# Changing a helical minibinder against an ASCH domain-containing protein

The site on this ASCH domain-containing protein posed a mixed chemical problem. It consisted largely of loops, where hydrophobic side chains lay among charged groups and exposed backbone. A binder had to cover the greasy parts without stranding their polar neighbours.

Target sequence: MQAISVQQPWAFGIARGVKAVSNQSLPTAYRGPLLIHASMRVDLKACDSPHIQAAGWDPRDPLATIGAVIAIAELTDVCSAAIRDEPCDCGPWADPGAYHWRLTSVRALPRPIVALGRPDIWEPKPTLVIEVQAMLEAEAARLVQQD

Starting 72-residue minibinder: MSEDELYKEIFMAFGEVANADFDEFERRRKEKNSKEEEEEIEEEEERRLRAFYDPENYLRMISEYLVKKLEV

Backbone model:
């Protein structure tokens, strides 16, 4: 299991399931479960962007947290077309001149899990992985009980 | 000022502080002399991050901000 650190408010857009790509400067061969960690560093100017506002950006939302794992996704593909200035179908969140890491099956955590991030793609400590898995298992059990 | 505008301003102010703290943390990590020093730096930063999420500290920071905004 791997992780990426994404600055707010972009991490919020991913966690809400509306931002289906992460714009990265580097490609990766990794495919599979990807923890979405909200960086402690904030992209302040992006908080007023039209896409973020349309996504329902609210600083009071738990998904607006910084320095925490807020979601888990599936990394299914890395598109490099925009590196070569070629068209692609990665959608309105895809930036020119970037690798588009395509994300599916996004699940917001019921509560953020405080963690330090690292640059690029990184391997979370086993304790963090266990904590995320336990939280998701507990939430799944809770939802079944409500039926 | 609306409640929505207030919380956006609070977030922007916290974001500026967080950016400065993160830049210092990253500088210290890059200049580390040993694995042990790296672990100490990370433990300190993790403690600061957890204190940021202490509910009493959060309420205090909001209260201080509101008092500052209401000063004449």
């Amino acid at each position: 299991m791997q992780a990426i650190s994404v600055q707010q408010p972009w991490a919020f857009g991913i966690a809400r399931g509306v931002k289906a790509v992460s714009n990265q400067s580097l490609p990766t061969a990794y495919r599979g479960p990807l923890l979405i960690h909200a960086s402690m560093r904030v992209d302040l100017k992006a908080c007023d962007s039209p896409h973020i506002q349309a996504a329902g950006w609210d600083p009071r939302d738990p998904l607006a947290t910084i320095g925490a794992v807020i979601a888990i996704a599936e990394l299914t593909d890395v598109c490099s077309a925009a590196i070569r200035d070629e068209p692609c179908d990665c959608g309105p969140w895809a930036d020119p001149g970037a690798y588009h890491w395509r994300l599916t099956s996004v699940r917001a955590l019921p509560r953020p899990i405080v963690a330090l991030g690292r640059p690029d793609i990184w391997e979370p400590k086993p304790t963090l992985v266990i904590e995320v898995q336990a939280m998701l298992e507990a939430e799944a059990a809770r939802l079944v009980q409500q039926d | 000022m609306s409640e929505d505008e207030l919380y956006k301003e609070i977030f922007m102010a916290f974001g500026e502080v967080a950016n400065a703290d993160f830049d210092e943390f990253e500088r210290r990590r890059k200049e580390k002399n040993s694995k042990e020093e790296e672990e100490e730096i990370e433990e300190e930063e993790e403690r600061r991050l957890r204190a940021f999420y202490d509910p009493e500290n959060y309420l205090r920071m909001i209260s201080e901000y509101l008092v500052k905004k209401l000063e004449v």

All structures and binding outcomes here were predicted by computer, not measured.

Initially, binder helix 1 set F11 against target V42, C47, W57 and P59, while its D4 and D23 formed salt bridges with target R60 and R41. Helix 2 lay along target V114 and L116. Each candidate was made from the best design so far, and only improvements were carried forward.

## D4->Y, K8->R, N19->T

When D4->Y, K8->R and N19->T were introduced, the predicted complex was weaker than the starting one. Binder Y4 traded the salt bridge with target R60 for contact with target P59. Binder R8 left target Q53 and P59 to pair with D48, while binder T19 preserved asparagine's contacts. The cost may therefore have arisen at positions 4 and 8.

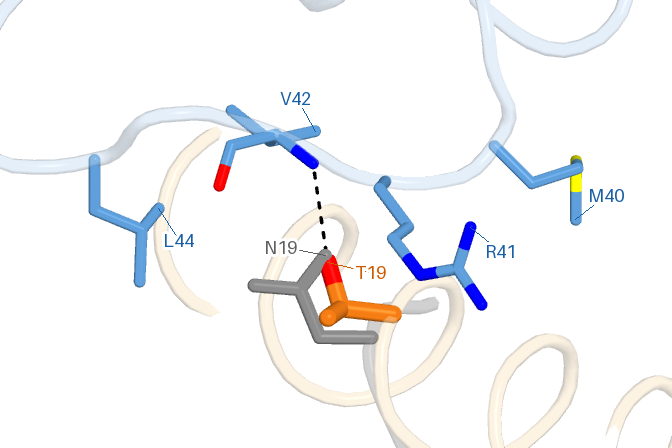
N19->T beside target M40, R41, V42 and L44, with the old side chain gray, the new one orange and target residues blue. These views use one predicted model apiece and draw its polar contacts as dashes; some don't hold up in repeat predictions, and the text doesn't count them.

## E3->N, F11->W, G15->P

The complex bearing E3->N, F11->W and G15->P was likely far looser than the starting one, and could not be modelled reliably. Tryptophan may have crowded binder F11's hydrophobic niche, and proline, lacking a backbone NH, may have disrupted helix 1.

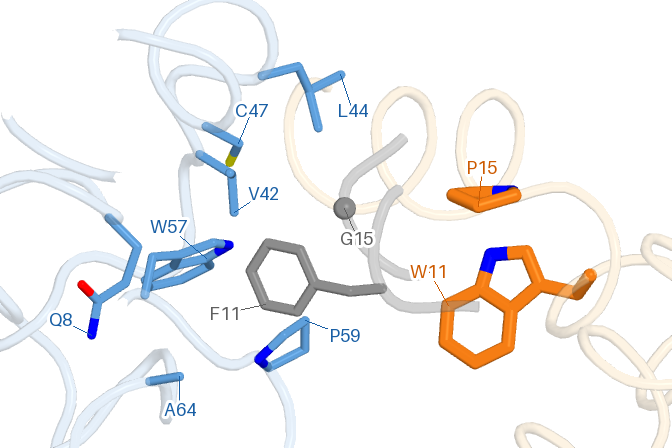
F11->W and G15->P laid onto the earlier pose, near target V42, L44, C47, W57 and P59.

## N19->F, D21->I, R29->Y

N19->F, D21->I and R29->Y made predicted binding far worse, leaving the binder's placement uncertain. Binder N19 and R29 had hydrogen-bonded to the backbone of target V42 and G117, respectively. Phenylalanine's side chain cannot make such a bond, one possible cause.

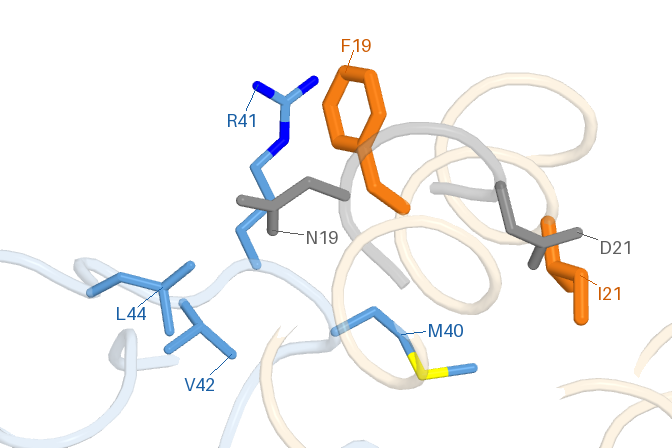
N19->F and D21->I with target M40, R41, V42 and L44.

## E3->V, D21->E, F25->L

With E3->V, D21->E and F25->L, the modelled complex was about as tight as before. All three original helix 1 residues had only grazed the target, which may explain the tolerance.

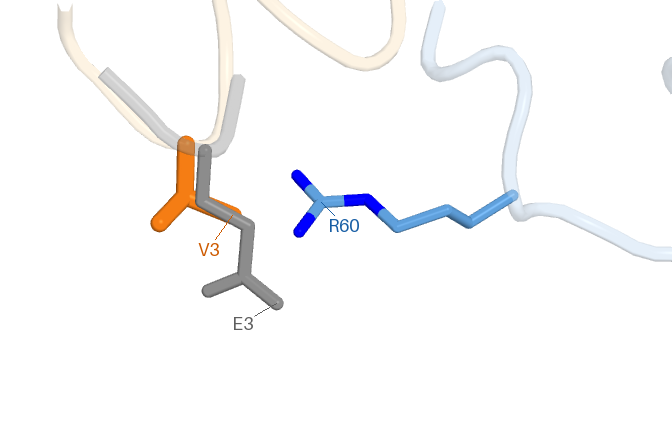
E3->V beside target R60.

## F11->N, E16->R, E45->Q

The candidate carrying F11->N, E16->R and E45->Q was expected to form a far looser complex, and no dependable arrangement emerged. Small, polar asparagine probably could not replace binder F11's ring against four target residues, although that change was not isolated.

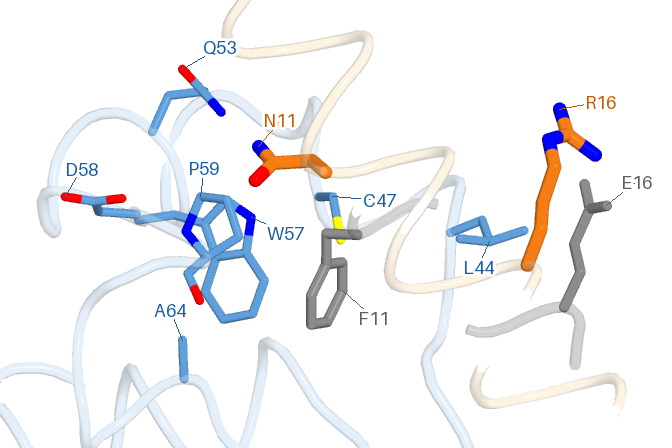
F11->N and E16->R near target L44, C47, W57 and P59.

## D4->K, E45->L, Y53->D

D4->K, E45->L and Y53->D worsened predicted binding. Binder K4 lost the bridge to target R60, while binder L45 added contact with target M40. On helix 2, Y53 had rested against target T65 and V114 and hydrogen-bonded to the I66 backbone. Aspartate hardly reached that surface, plausibly the main loss.

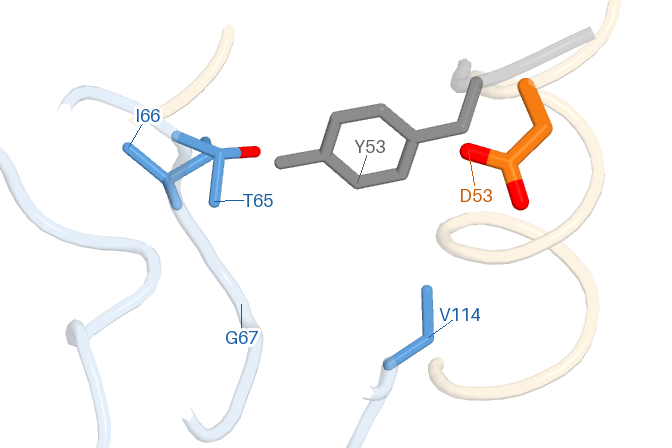
Y53->D with target T65, I66, G67 and V114.

## M12->K, E16->K, F22->Y

When M12->K, E16->K and F22->Y were introduced, the predicted complex was tighter, making this the best design so far. Binder K12 kept contact with target C47 and gained a salt bridge to D48. Binder K16 settled against target L44, and binder Y22 stayed against target M40 and R41. Lysine may have suited this patch by offering a hydrocarbon stem for packing and a positive tip near an acid.

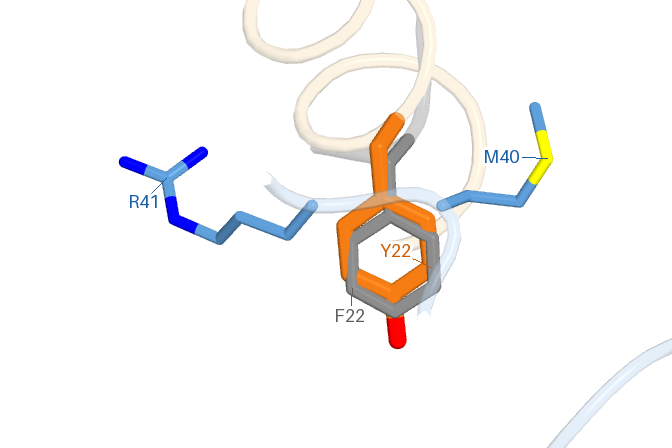
F22->Y beside target M40 and R41.

## R29->A, E42->T, Y53->F

The complex bearing R29->A, E42->T and Y53->F was predicted to be looser than with the new best design. Binder T42 lost glutamate's contacts with target L116 and R118. Binder F53 lay against target M40, without tyrosine's hydrogen bonds to target T65 and I66, suggesting that the hydroxyl had helped position the ring.

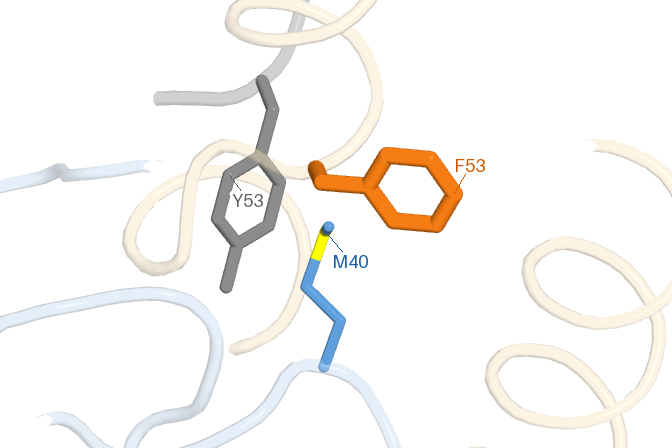
Y53->F near target M40, with the old binder laid onto the new pose.

## Y7->W, K12->N, K16->D

Y7->W, K12->N and K16->D reduced computed affinity. Binder W7 still leaned on target R60, but binder N12 lost target C47 and D48, and binder D16 only brushed target L44. Removing two long, positive side chains near a target acid probably contributed.

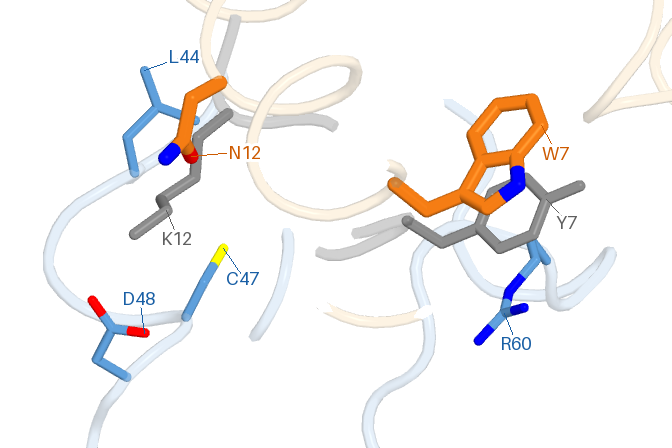
Y7->W and K12->N with target L44, C47, D48 and R60.

## D4->T, G15->P, N19->K, R29->E

With D4->T, G15->P, N19->K and R29->E, the predicted complex was far weaker and its geometry unreliable. Proline again replaced a helix 1 glycine lying close to target V42 and L44. Distortion there, or loss of binder N19's hydrogen bond to the target backbone, could have been responsible.

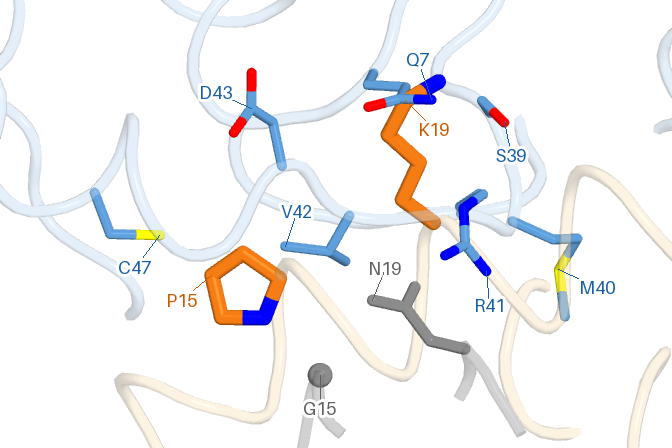
N19->K and G15->P laid onto the earlier pose, near target M40, R41, V42 and D43.

## E3->Q, Y7->F, F25->L

The complex carrying E3->Q, Y7->F and F25->L was likely about as tight as with the best design so far. Binder F7 kept its contact with target R60, so the hydroxyl seemed dispensable. Binder Q3 gave up a salt bridge to that arginine and binder L25 left target L116, perhaps offset by extra packing from binder L49.

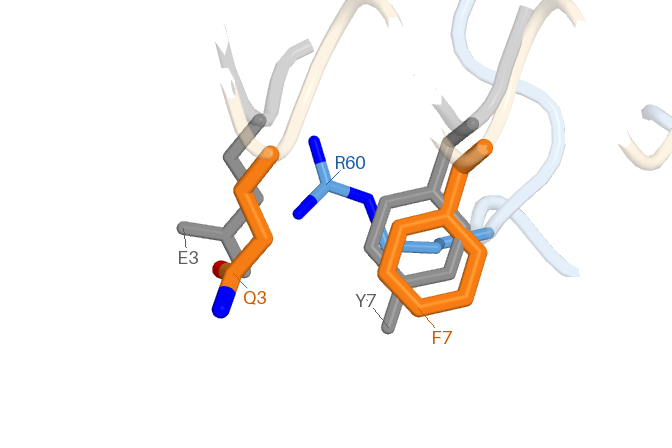
Y7->F and E3->Q beside target R60.

## Y7->H, E46->L, L49->Y, R50->S

Y7->H, E46->L, L49->Y and R50->S improved predicted binding, and all four were kept. Binder L49 had contacted only target M40. Tyrosine also reached target I66, G67 and V114 and hydrogen-bonded to the I66 backbone. Binder L46 covered target V114, A115 and L116, while binder H7 stayed against target R60. Broader helix 2 packing apparently outweighed the lost salt bridges to target K125 and E131.

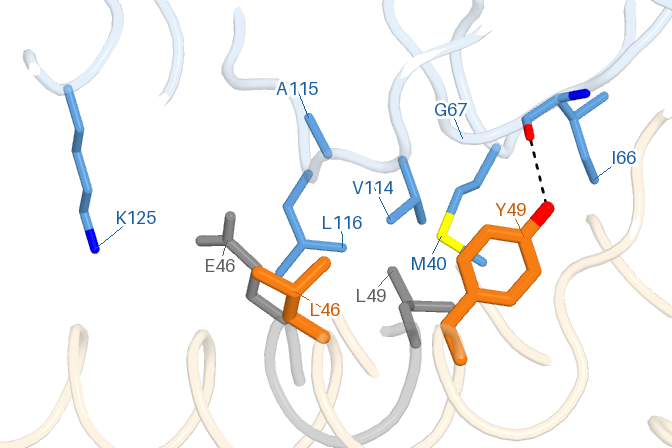
L49->Y and E46->L with target M40, I66, G67, V114, A115 and L116.

## K12->R, S50->A, Y53->R

When K12->R, S50->A and Y53->R were introduced, the modelled complex weakened. Binder R12 retained the bridge to target D48 but left C47. Binder R53 retained the hydrogen bond to target T65 but left A68 and V114. Both arginines thus preserved a polar contact while surrendering packing, a plausible reason for the decline.

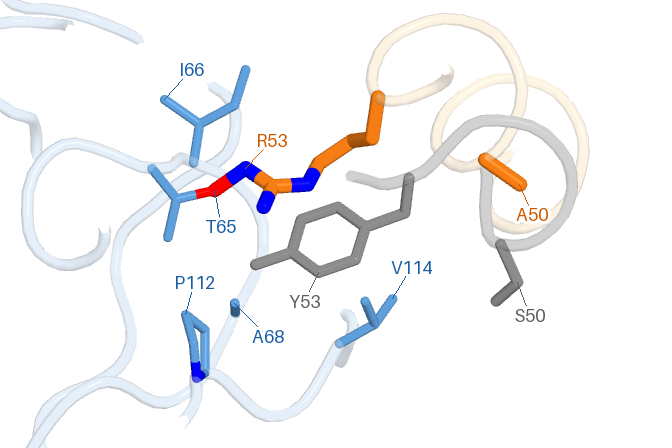
Y53->R and S50->A near target T65, I66, A68, P112 and V114.

## F25->M, E42->K, P55->A

The complex bearing F25->M, E42->K and P55->A was predicted to be tighter, and this candidate became the best design so far. Binder K42 stayed against target L116 but lost the bridge to R118, and binder M25 and A55 no longer made lasting contacts. Elsewhere, binder F11 gained target I66, and binder Y49 gained target A115 and L116. The changed residues' own contacts did not explain the improvement.

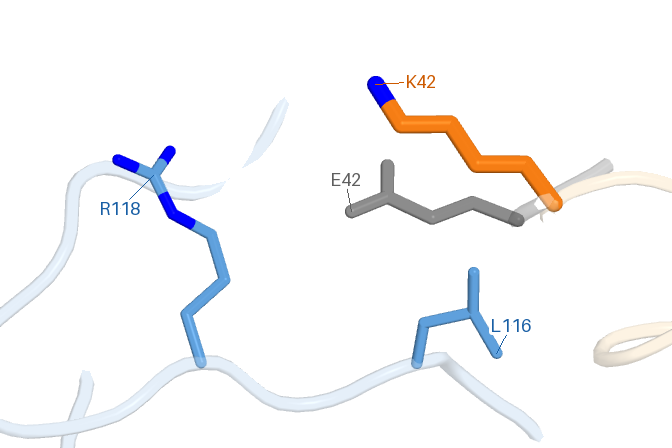
E42->K beside target L116 and R118.

## D4->K, A18->T, E45->L

D4->K, A18->T and E45->L made computed binding far worse. Binder K4 exchanged the bridge to target R60 for contact with D58, and binder L45 shifted from target L116 to M40. Binder T18 only skimmed target I66. The binder's own R60 lost hydrogen bonds to target D61 and T65, hinting at a wider disturbance.

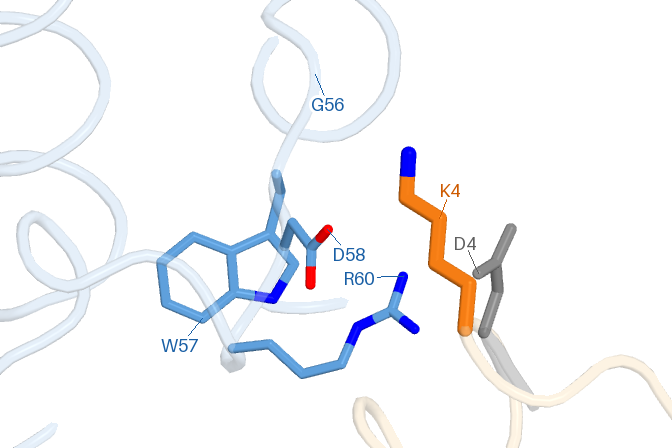
D4->K with target G56, W57, D58 and R60.

## D4->E, K12->R, A18->T

With D4->E, K12->R and A18->T, the predicted complex was weaker. Binder E4 lost the bridge to target R60 despite keeping its charge, and binder R12 again paired with target D48 without covering C47. New packing by binder T18 against target M40 and I66 apparently did not compensate.

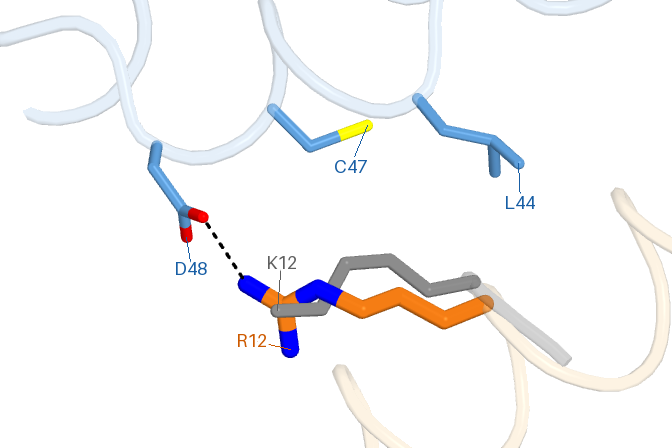
K12->R near target L44, C47 and D48.

## D4->K, E26->D, E45->L

The complex carrying D4->K, E26->D and E45->L was expected to be about as tight as with the best design so far. Binder K4 lay against target D58 and R60 without a salt bridge, binder L45 stayed on target L116, and binder position 26 remained off the interface. Since D4->K and E45->L were tolerated here, their earlier partners, Y53->D and A18->T, became likelier causes of those declines.

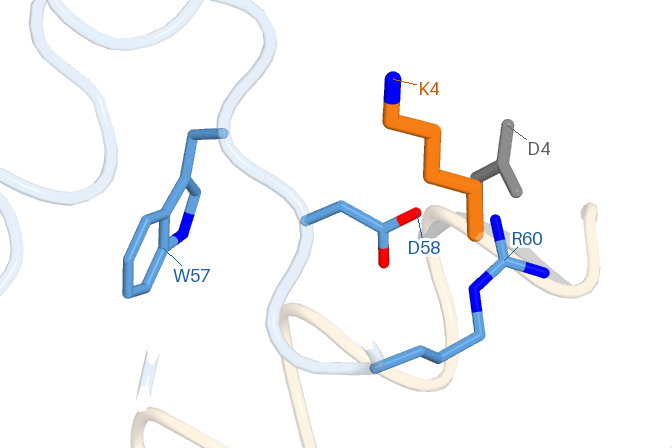
D4->K beside target W57, D58 and R60.

## The resulting design

The best design overall combined Y7->H, M12->K, E16->K, F22->Y, F25->M, E42->K, E46->L, L49->Y, R50->S and P55->A. Its interface was modelled confidently, and its predicted binding was far better than at the start.

Final sequence: MSEDELHKEIFKAFGKVANADYDEMERRRKEKNSKEEEEEIKEEELRRYSAFYDAENYLRMISEYLVKKLEV

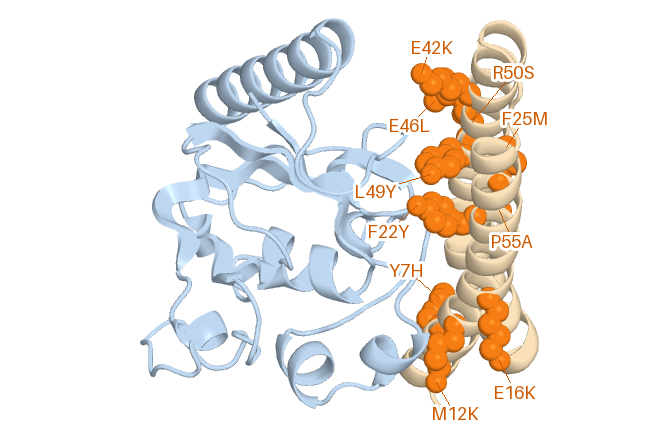
The final complex, with the target pale blue, the binder pale orange and side chains differing from the start as orange spheres.

## What this target asked of a binder

On helix 1, the predictions favored F11 in the hydrophobic patch around target V42, C47 and W57, with a compact hydrogen-bonding residue, N19, at the target V42 backbone. They favored binder lysines at 12 and 16, alongside target L44, C47 and D48. Binder position 7 accepted several rings against target R60.

On helix 2, they favored tyrosines at 49 and 53 and leucine at 46, covering the surface around target M40, T65, V114 and L116. Several salt bridges proved expendable in the models.

Changes came in groups, so individual preferences remained inferences. Within that limit, the predictions favored avoiding binder proline at 15, threonine at 18, large residues at 19, arginine at 12, and replacement of F11 or Y53.